# Designing a nanobody against archaeal IF-2 subunit beta

How can a binder cover greasy side chains, satisfy exposed backbone and accommodate both kinds of charge, all on one surface? That is the problem at this site on translation initiation factor IF-2 subunit beta from a Micrarchaeota archaeon, where a strand, a helix and a cysteine-containing loop lie together. Every structure and binding outcome here is a computational prediction, not a measurement.

Target sequence: MSSANYEALLTRVKEKHSVKTSSGERFEAPVFIIALVGSKTFIKNFEEVAEKLRRPKEFLAKFLFKELATPGALQGRELILHAKLQPRLMQEKLASFITRMVMCKECGKPDTHLEHGGRHVEFIVCEACGARRPAL

Starting nanobody: QVQLVESGGGLVQAGGSLRLSCAASGSVSSINEMGWYRQAPGKQREVVATSWIDGSTFYADSVKGRFTISRDNDKNTVDLQMNNLKPEDTADYYCRALIRSGLFLWEAYWGQGTQVTVSS

The two are predicted to dock like this:
């Protein structure tokens, strides 16, 4: 692979991930794109949001099902919730997810990922300071 | 914008106590985290203690059991009670607030600092 192809690839990746991560000063989080269709709520960009937060989409979906007390299903890139939910509520639940499951509690930076620690045990691991905590 | 003002620093004998206070003002409708950091001469700034909107807290190992962080969400203040101070605690102490601006922007703000000097 030529260096020109590698650099072009890196540029395309950066453009796809418009969310800026900083060393703790400024963080532009993704937002949900919500459609209400009949008695259901669709999160149109669900997979993109999970990817930008570096979380498996199943992990984010499980959080929402619990927090909204509402069943749903992953379908393609979307999450479908089996209730008519206000978009403002959905955005606030995303912010709560970021606070509880993304932000490092030690250094205050969003640069974290999930590591599997065993049966039903997952850890939030900070890439900036190395802190680890259970994902509860 | 947001302003953070620290107070309570000063000179104290080893074994003594100080209480730092930080007040946030301005556009402060959604403060996700407030915390205390310190920087000794020639060293990097380090976390001392943090208090989060979900009720969780963190303390650096070097201060655990001696320092207590407390947050008042109505006044937008965070205090640091520092007991059994040691010369190693000598530093400039900075307040930090992580504020959610709108739906997608999270920004950290810093105070100007307050000096704590612990004499032996």
């Amino acid at each position: 692979m030529s260096s020109a192809n590698y650099e072009a690839l890196l540029t395309r990746v950066k453009e796809k991930h418009s969310v800026k991560t900083s060393s703790g000063e400024r963080f532009e989080a993704p937002v949900f794109i919500i459609a209400l269709v009949g008695s259901k709520t669709f999160i149109k960009n669900f997979e993109e949001v999970a990817e930008k937060l570096r979380r498996p989409k199943e992990f984010l979906a499980k959080f929402l099902f619990k927090e909204l007390a509402t069943p749903g299903a992953l379908q393609g890139r979307e999450l479908i919730l089996h209730a008519k939910l206000q978009p403002r509520l959905m955005q606030e639940k995303l912010a709560s997810f970021i606070t509880r499951m993304v932000m490092c509690k030690e250094c205050g930076k969003p640069d974290t990922h999930l590591e599997h620690g065993g049966r039903h045990v997952e850890f939030i691991v900070c890439e900036a300071c190395g802190a680890r905590r259970p994902a509860l | 914008q947001v302003q953070l003002v620290e107070s309570g620093g000063g000179l104290v004998q080893a074994g003594g106590s100080l209480r730092l206070s930080c007040a946030a003002s301005g556009s402060v409708s959604s403060i996700n985290e407030m915390g205390w950091y310190r920087q000794a001469p020639g060293k990097q700034r380090e976390v001392v203690a943090t208090s989060w909107i979900d009720g969780s807290t963190f303390y650096a190992d070097s201060v655990k059991g001696r320092f207590t962080i407390s947050r008042d969400n109505d006044k937008n203040t965070v205090d640091l009670q520092m007991n059994n101070l040691k010369p190693e605690d000598t530093a400039d102490y900075y307040c930090r607030a992580l504020i959610r601006s709108g739906l997608f922007l999270w920004e950290a703000y810093w105070g100007q600092g307050t000096q704590v000097t612990v004499s032996s």

Residues are numbered sequentially along each chain, without an antibody numbering scheme. At the start, the nanobody's CDR3 loop runs along target residues E25 to A29 and reaches the helix around A95, while CDR2 meets the target loop around K105. Substitutions are always in the binder. Each step is compared with the reference, the best design so far.

## Step 1: F58E

What happens when F58E puts an acid in place of an aromatic ring in CDR2?

Result: The modelled interface deteriorates sharply. Binder F58 rests against target E106, whereas the variant has no reliable docking position. Losing the ring's packing and bringing two acids together are both plausible causes.

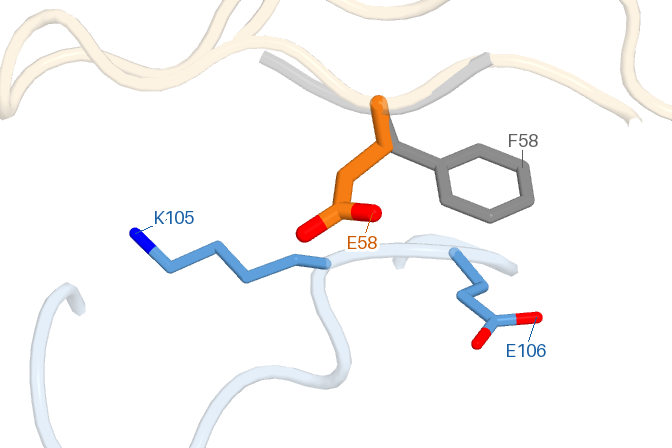
F58E overlaid on the reference near target K105 and E106, with the old side chain gray, the new one orange and target residues blue. Here and below, any dashes link polar atoms that lie close in one sampled model; the discussion ignores those that don't recur across predictions.

## Step 2: L105R

How does L105R, which adds positive charge to CDR3, affect the prediction?

Result: Predicted binding is much weaker. Like the leucine, the arginine lies against target R26, and it adds a salt bridge to target E28. Repulsion from R26 may offset that gain in this design. Binder R100 also loses its packing on target A95, and binder W110 its hydrogen bond to target E25.

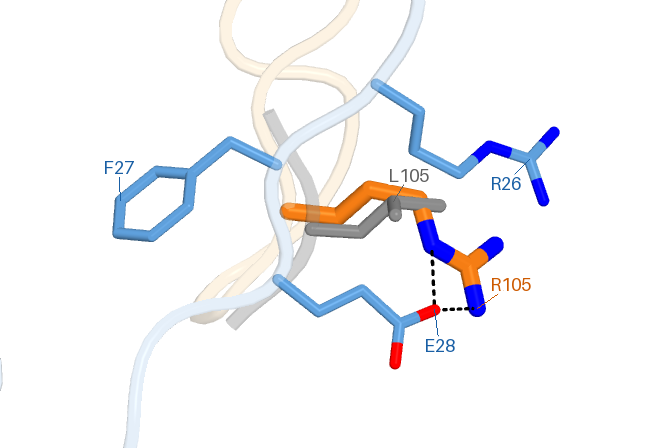
L105R beside target R26, F27 and E28.

## Step 3: N32P

What follows from placing a proline in CDR1 with N32P?

Result: The modelled interface improves, and N32P enters the reference. The asparagine hydrogen-bonds to target T99; proline only grazes it, while binder W106 gains packing there. These contacts do not clearly explain the benefit, though proline may stiffen the loop usefully.

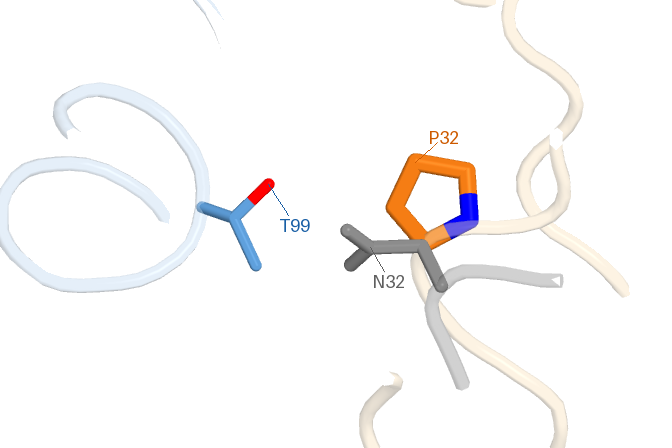
N32P beside target T99.

## Step 4: T50V/L105V

How does the design fare with valines in CDR2 and CDR3, T50V/L105V?

Result: The pair is predicted to be very damaging, leaving no dependable pose. Binder T50 hydrogen-bonds to the backbone of target K105, which valine's side chain cannot do despite its similar shape. The other valine has less reach toward target R26 than leucine. Either could be responsible.

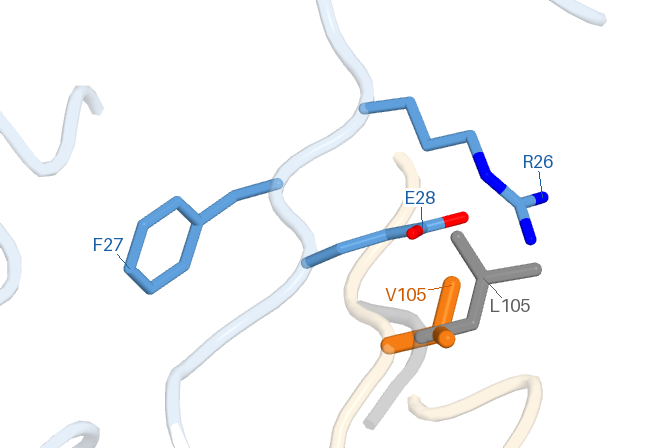
L105V near target R26, F27 and E28.

## Step 5: D54E/R96Y

D54E/R96Y lengthens a CDR2 acid and makes a CDR3 arginine aromatic. What is the effect?

Result: Predicted binding is far weaker, and the variant cannot be placed with confidence. In the reference, binder D54 forms a salt bridge with target K105, while binder R96 bridges to target E25 and hydrogen-bonds to the backbone of target G108. Glutamate keeps the charge but alters the reach, and tyrosine cannot form a salt bridge.

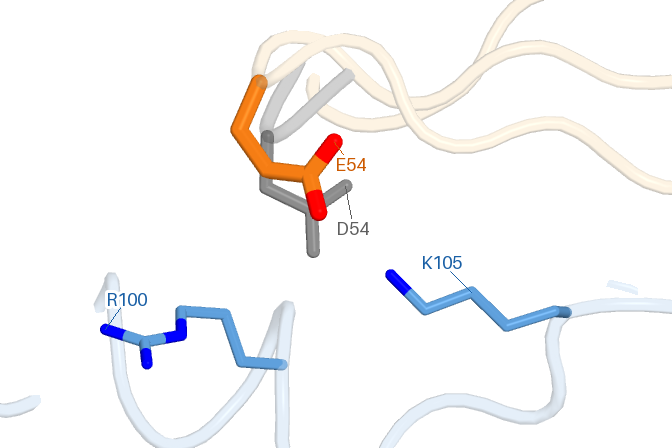
D54E overlaid on the reference near target R100 and K105.

## Step 6: A108G

What does removing a CDR3 methyl group with A108G do?

Result: It is predicted to be tolerated, and the reference stays. Alanine packs against target E25 and pairs with its backbone, whereas glycine only brushes target G24 and E25. That local contact appears dispensable.

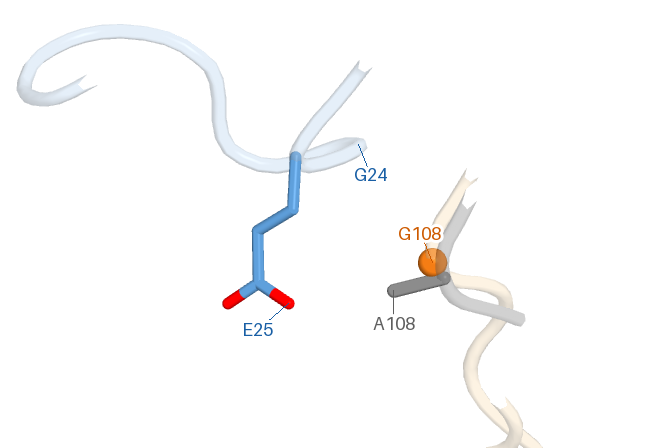
A108G beside target G24 and E25.

## Step 7: F58L/F104Y/Y109W

What comes of exchanging three aromatic residues through F58L/F104Y/Y109W?

Result: The combination is predicted to impair binding severely. Binder L58 still meets target K105 and E106. Binder Y104 keeps the backbone bond to target A29, with its packing moving from target E28 to V31, and binder W109 newly reaches target T21 and S22. Nothing in these contacts accounts for so large a decline.

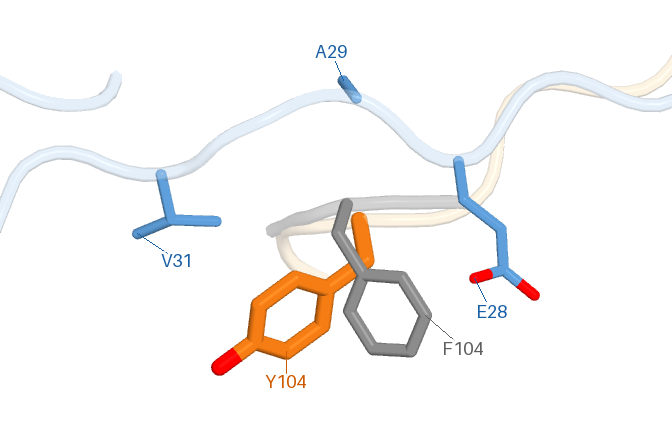
F104Y beside target E28, A29 and V31.

## Step 8: T50F/R96Y/F104L

T50F/R96Y/F104L adds two rings and removes another. How does the model respond?

Result: The modelled interface deteriorates greatly. The nanobody docks differently, with its F50, Y96 and L104 against target L136, K66 and E58, respectively. Their former bonds to target K105, E25, G108 and A29 are gone. With the whole binder displaced, little can be learned about any one substitution.

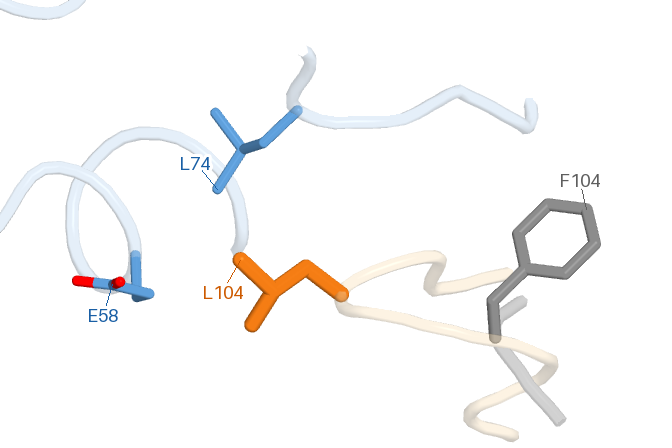
F104L with the earlier binder overlaid on the variant's pose, showing target E58 and L74.

## Step 9: T50V/F58R/E107D

How does T50V/F58R/E107D, spanning CDR2 and CDR3, compare with the reference?

Result: Predicted binding is much weaker, with no trustworthy pose. Valine removes the hydroxyl that bonds to the backbone of target K105. Arginine might suit target E106, but it replaces a ring that also lies against the positive K105. Aspartate shortens the binder acid next to target R26. Their effects cannot be separated.

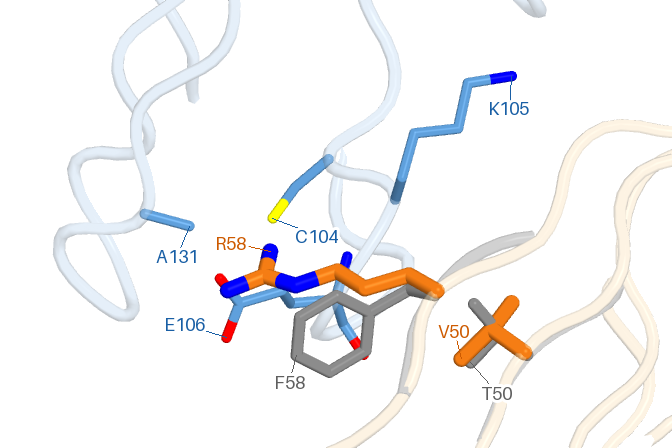
F58R and T50V overlaid on the reference near target C104, K105 and E106.

## Step 10: L105R/A108K/Y109G

What happens when L105R/A108K/Y109G gives CDR3 two positive charges and a glycine?

Result: The set is predicted to be highly damaging. Binder R105 and K108 form salt bridges with target E28 and E25, but R105 again sits near target R26, and binder R100 loses its bridge to target E92. Binder position 109 has no lasting contact before or after, though glycine could loosen the loop. New salt bridges do not guarantee a better prediction.

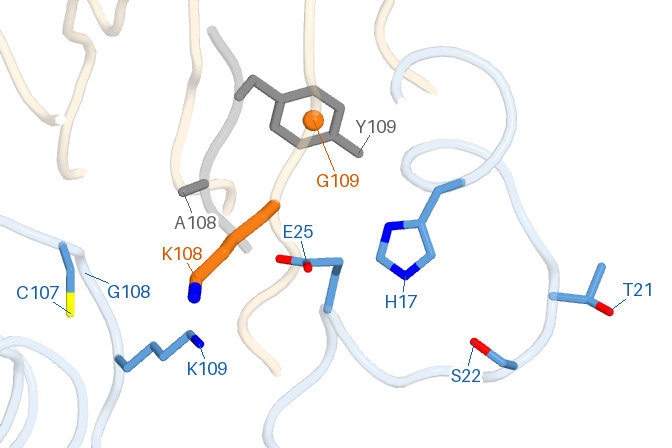
A108K and Y109G near target T21, S22, E25 and G108.

## Step 11: I53V/L105I

What is the effect of the conservative pair I53V/L105I?

Result: It is predicted to impair binding. Binder position 53 still only skims target T99, and binder I105 still packs against target R26. Elsewhere, binder E107 gains a salt bridge to R26, while packing on target A95 and R100 is reduced. These mixed changes offer no clear explanation.

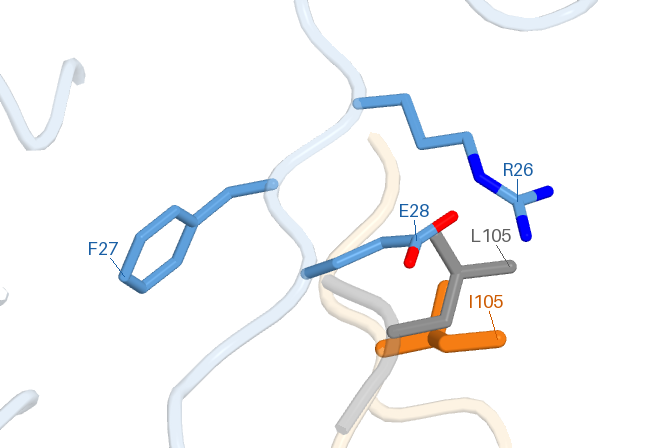
L105I beside target R26, F27 and E28.

## Step 12: W52F/L103R

W52F/L103R shrinks a CDR2 ring and charges a CDR3 position. What follows?

Result: The modelled interface deteriorates drastically, and no convincing pose emerges. Binder W52 covers target T99, M103, K105 and G108 and hydrogen-bonds to the K105 backbone. Phenylalanine is smaller and lacks the ring NH, making it a likely culprit. However, replacing binder L103, which rests on target Q91, may contribute.

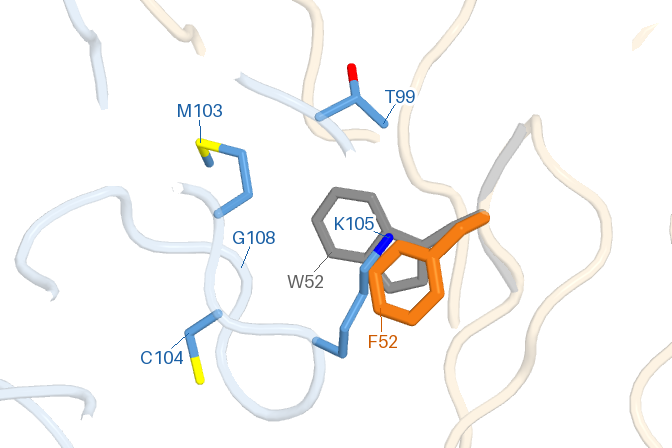
W52F overlaid on the reference near target T99, M103, K105 and G108.

## Step 13: E33M/F104H/L105R

How does the nanobody fare with E33M/F104H/L105R, across CDR1 and CDR3?

Result: Predicted binding is stronger, and all three substitutions carry forward. Binder M33 lightly touches target G108, where the glutamate had no stable contact. Binder H104 adds a hydrogen bond to the backbone of target A29 and packs against target V31. Binder R105 bridges to target E28, and binder E107 to target R26.

R105 is still close to R26, so that repulsion cannot alone explain steps 2 and 10. The arginine's value seems to depend on the rest of the binder, and no single substitution can be credited here.

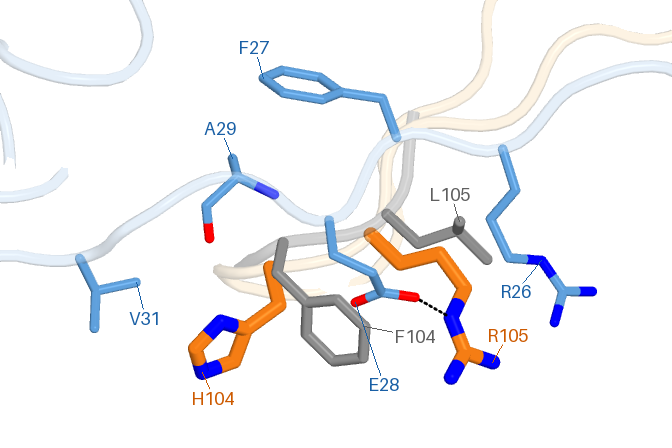
F104H and L105R beside target R26, E28, A29 and V31.

## Step 14: T50I/R96Y/Y109W

What does T50I/R96Y/Y109W do to this reference?

Result: Predicted binding becomes far weaker, and the pose shifts. Binder I50 loses threonine's bond to the backbone of target K105. Binder Y96 loses arginine's salt bridge to target E25 and its bond to the backbone of target C107. Binder W109 gains packing on target S22 and S23, which apparently cannot make up for those polar links.

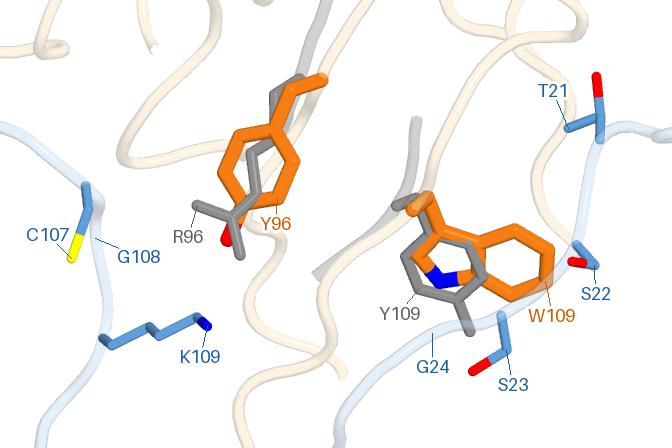
R96Y and Y109W near target S22, S23, C107 and G108.

## Step 15: L103S

What happens when L103S puts a small polar residue in CDR3?

Result: The substitution is predicted to be tolerated, with no real gain, so the reference stands. Serine keeps leucine's contact with target Q91 but loses the one with target V31. A large hydrophobic side chain seems unnecessary here.

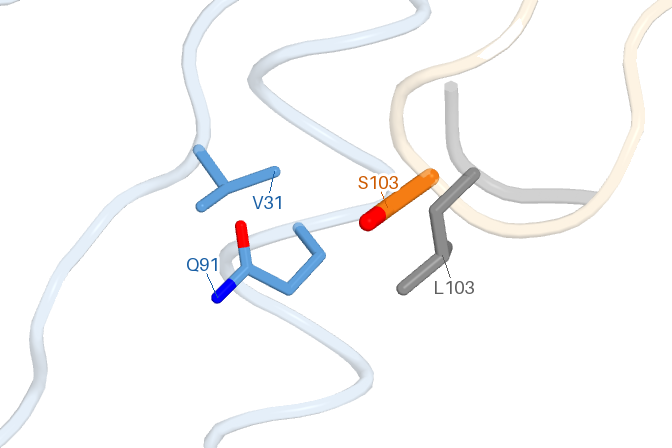
L103S beside target V31 and Q91.

## Step 16: I53V/F58N/L98Y

How does I53V/F58N/L98Y change the prediction?

Result: The modelled interface deteriorates markedly. Binder Y98 keeps leucine's packing on target M103 and adds a hydrogen bond to the backbone of target G108, while binder V53 stays marginal at target T99. Binder N58 meets target K105 instead of E106. Losing the F58 ring is a plausible cause, consistent with steps 1, 7 and 9, but it is not isolated.

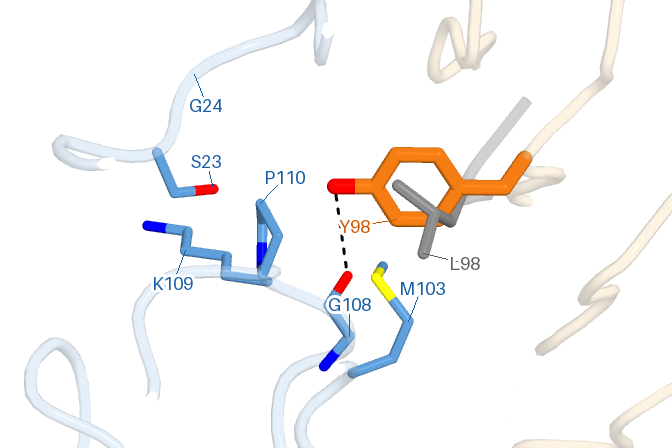
L98Y near target M103, G108 and K109.

## Step 17: H104L/W106F

What results from exchanging two CDR3 rings with H104L/W106F?

Result: The pair is predicted to be advantageous and joins the reference. Binder L104 gives up histidine's extra hydrogen bond but keeps the backbone pairing with target A29, and packs against target A29, V31, L94 and A95. Binder F106 covers less than tryptophan did, yet retains target I98, M103 and the backbone bond to target F27. Leucine's fit in a nonpolar hollow may explain the gain, although the substitutions arrive together.

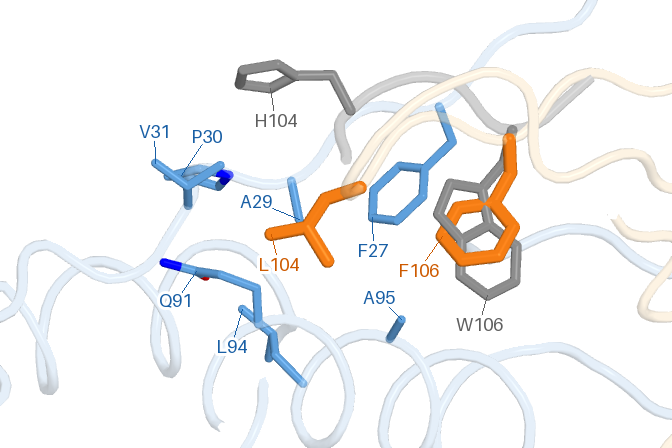
H104L and W106F near target F27, A29, V31, L94 and A95.

## Step 18: R105T/F106W

How does R105T/F106W, at neighbouring CDR3 positions, compare?

Result: Predicted binding is essentially unchanged, and the reference is kept. Binder T105 rests on target R26, whereas the arginine rests on target E28. Binder W106 restores packing on target F27 and A95. Either ring seems workable, unless the two substitutions offset each other.

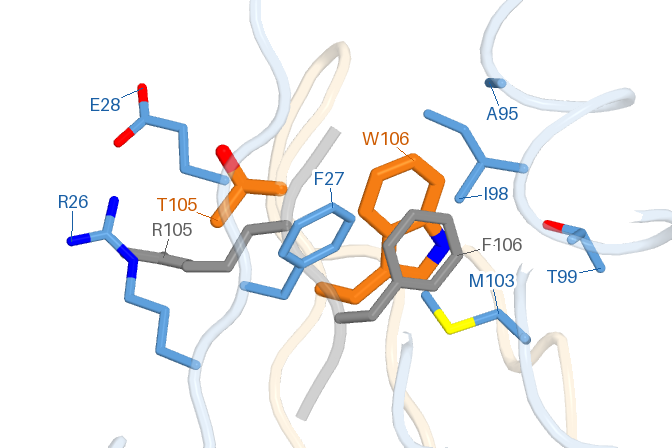
R105T and F106W beside target R26, F27, E28, A95 and I98.

## What this target wants from a binder

The best design comes from step 17 and differs from the start by N32P/E33M/F104L/L105R/W106F. Its predicted binding is far stronger than the starting nanobody's, and its interface is modelled with confidence.

Final nanobody: QVQLVESGGGLVQAGGSLRLSCAASGSVSSIPMMGWYRQAPGKQREVVATSWIDGSTFYADSVKGRFTISRDNDKNTVDLQMNNLKPEDTADYYCRALIRSGLLRFEAYWGQGTQVTVSS

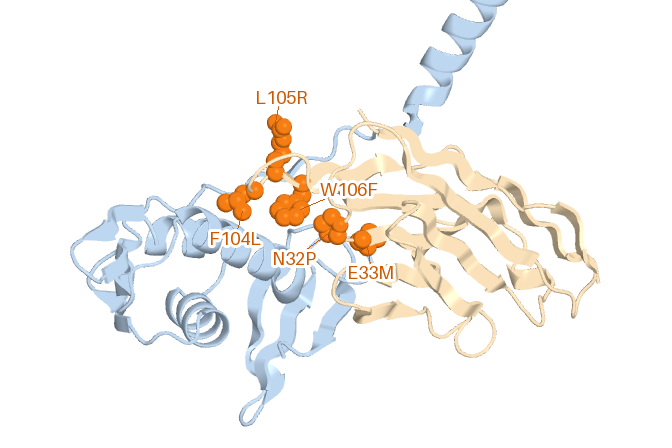
The final complex, with the target pale blue, the binder pale orange and side chains that differ from the start as orange spheres.

The predictions favor a CDR3 that pairs its backbone with target F27 and A29 while covering the nonpolar surface beside them. Binder position 104 suits a leucine against target V31, L94 and A95, and position 106 an aromatic ring against target I98 and M103. Around this core, binder R96, R100 and E107 supply opposite charges to target E25, E92 and R26. In CDR1, proline is preferred to asparagine at position 32.

At the target's K105 loop, the predictions favor keeping the binder's T50 hydroxyl, W52 indole, D54 acid and F58 ring. Every variant that alters these or binder R96 fares much worse, although only F58E is tested alone. Binder positions 103 and 108 accept smaller residues, and position 105 depends on context. The models argue against placing an acid at binder position 58 beside target E106, trading the polar anchors for hydrophobic bulk, or adding charge merely because a salt bridge is within reach.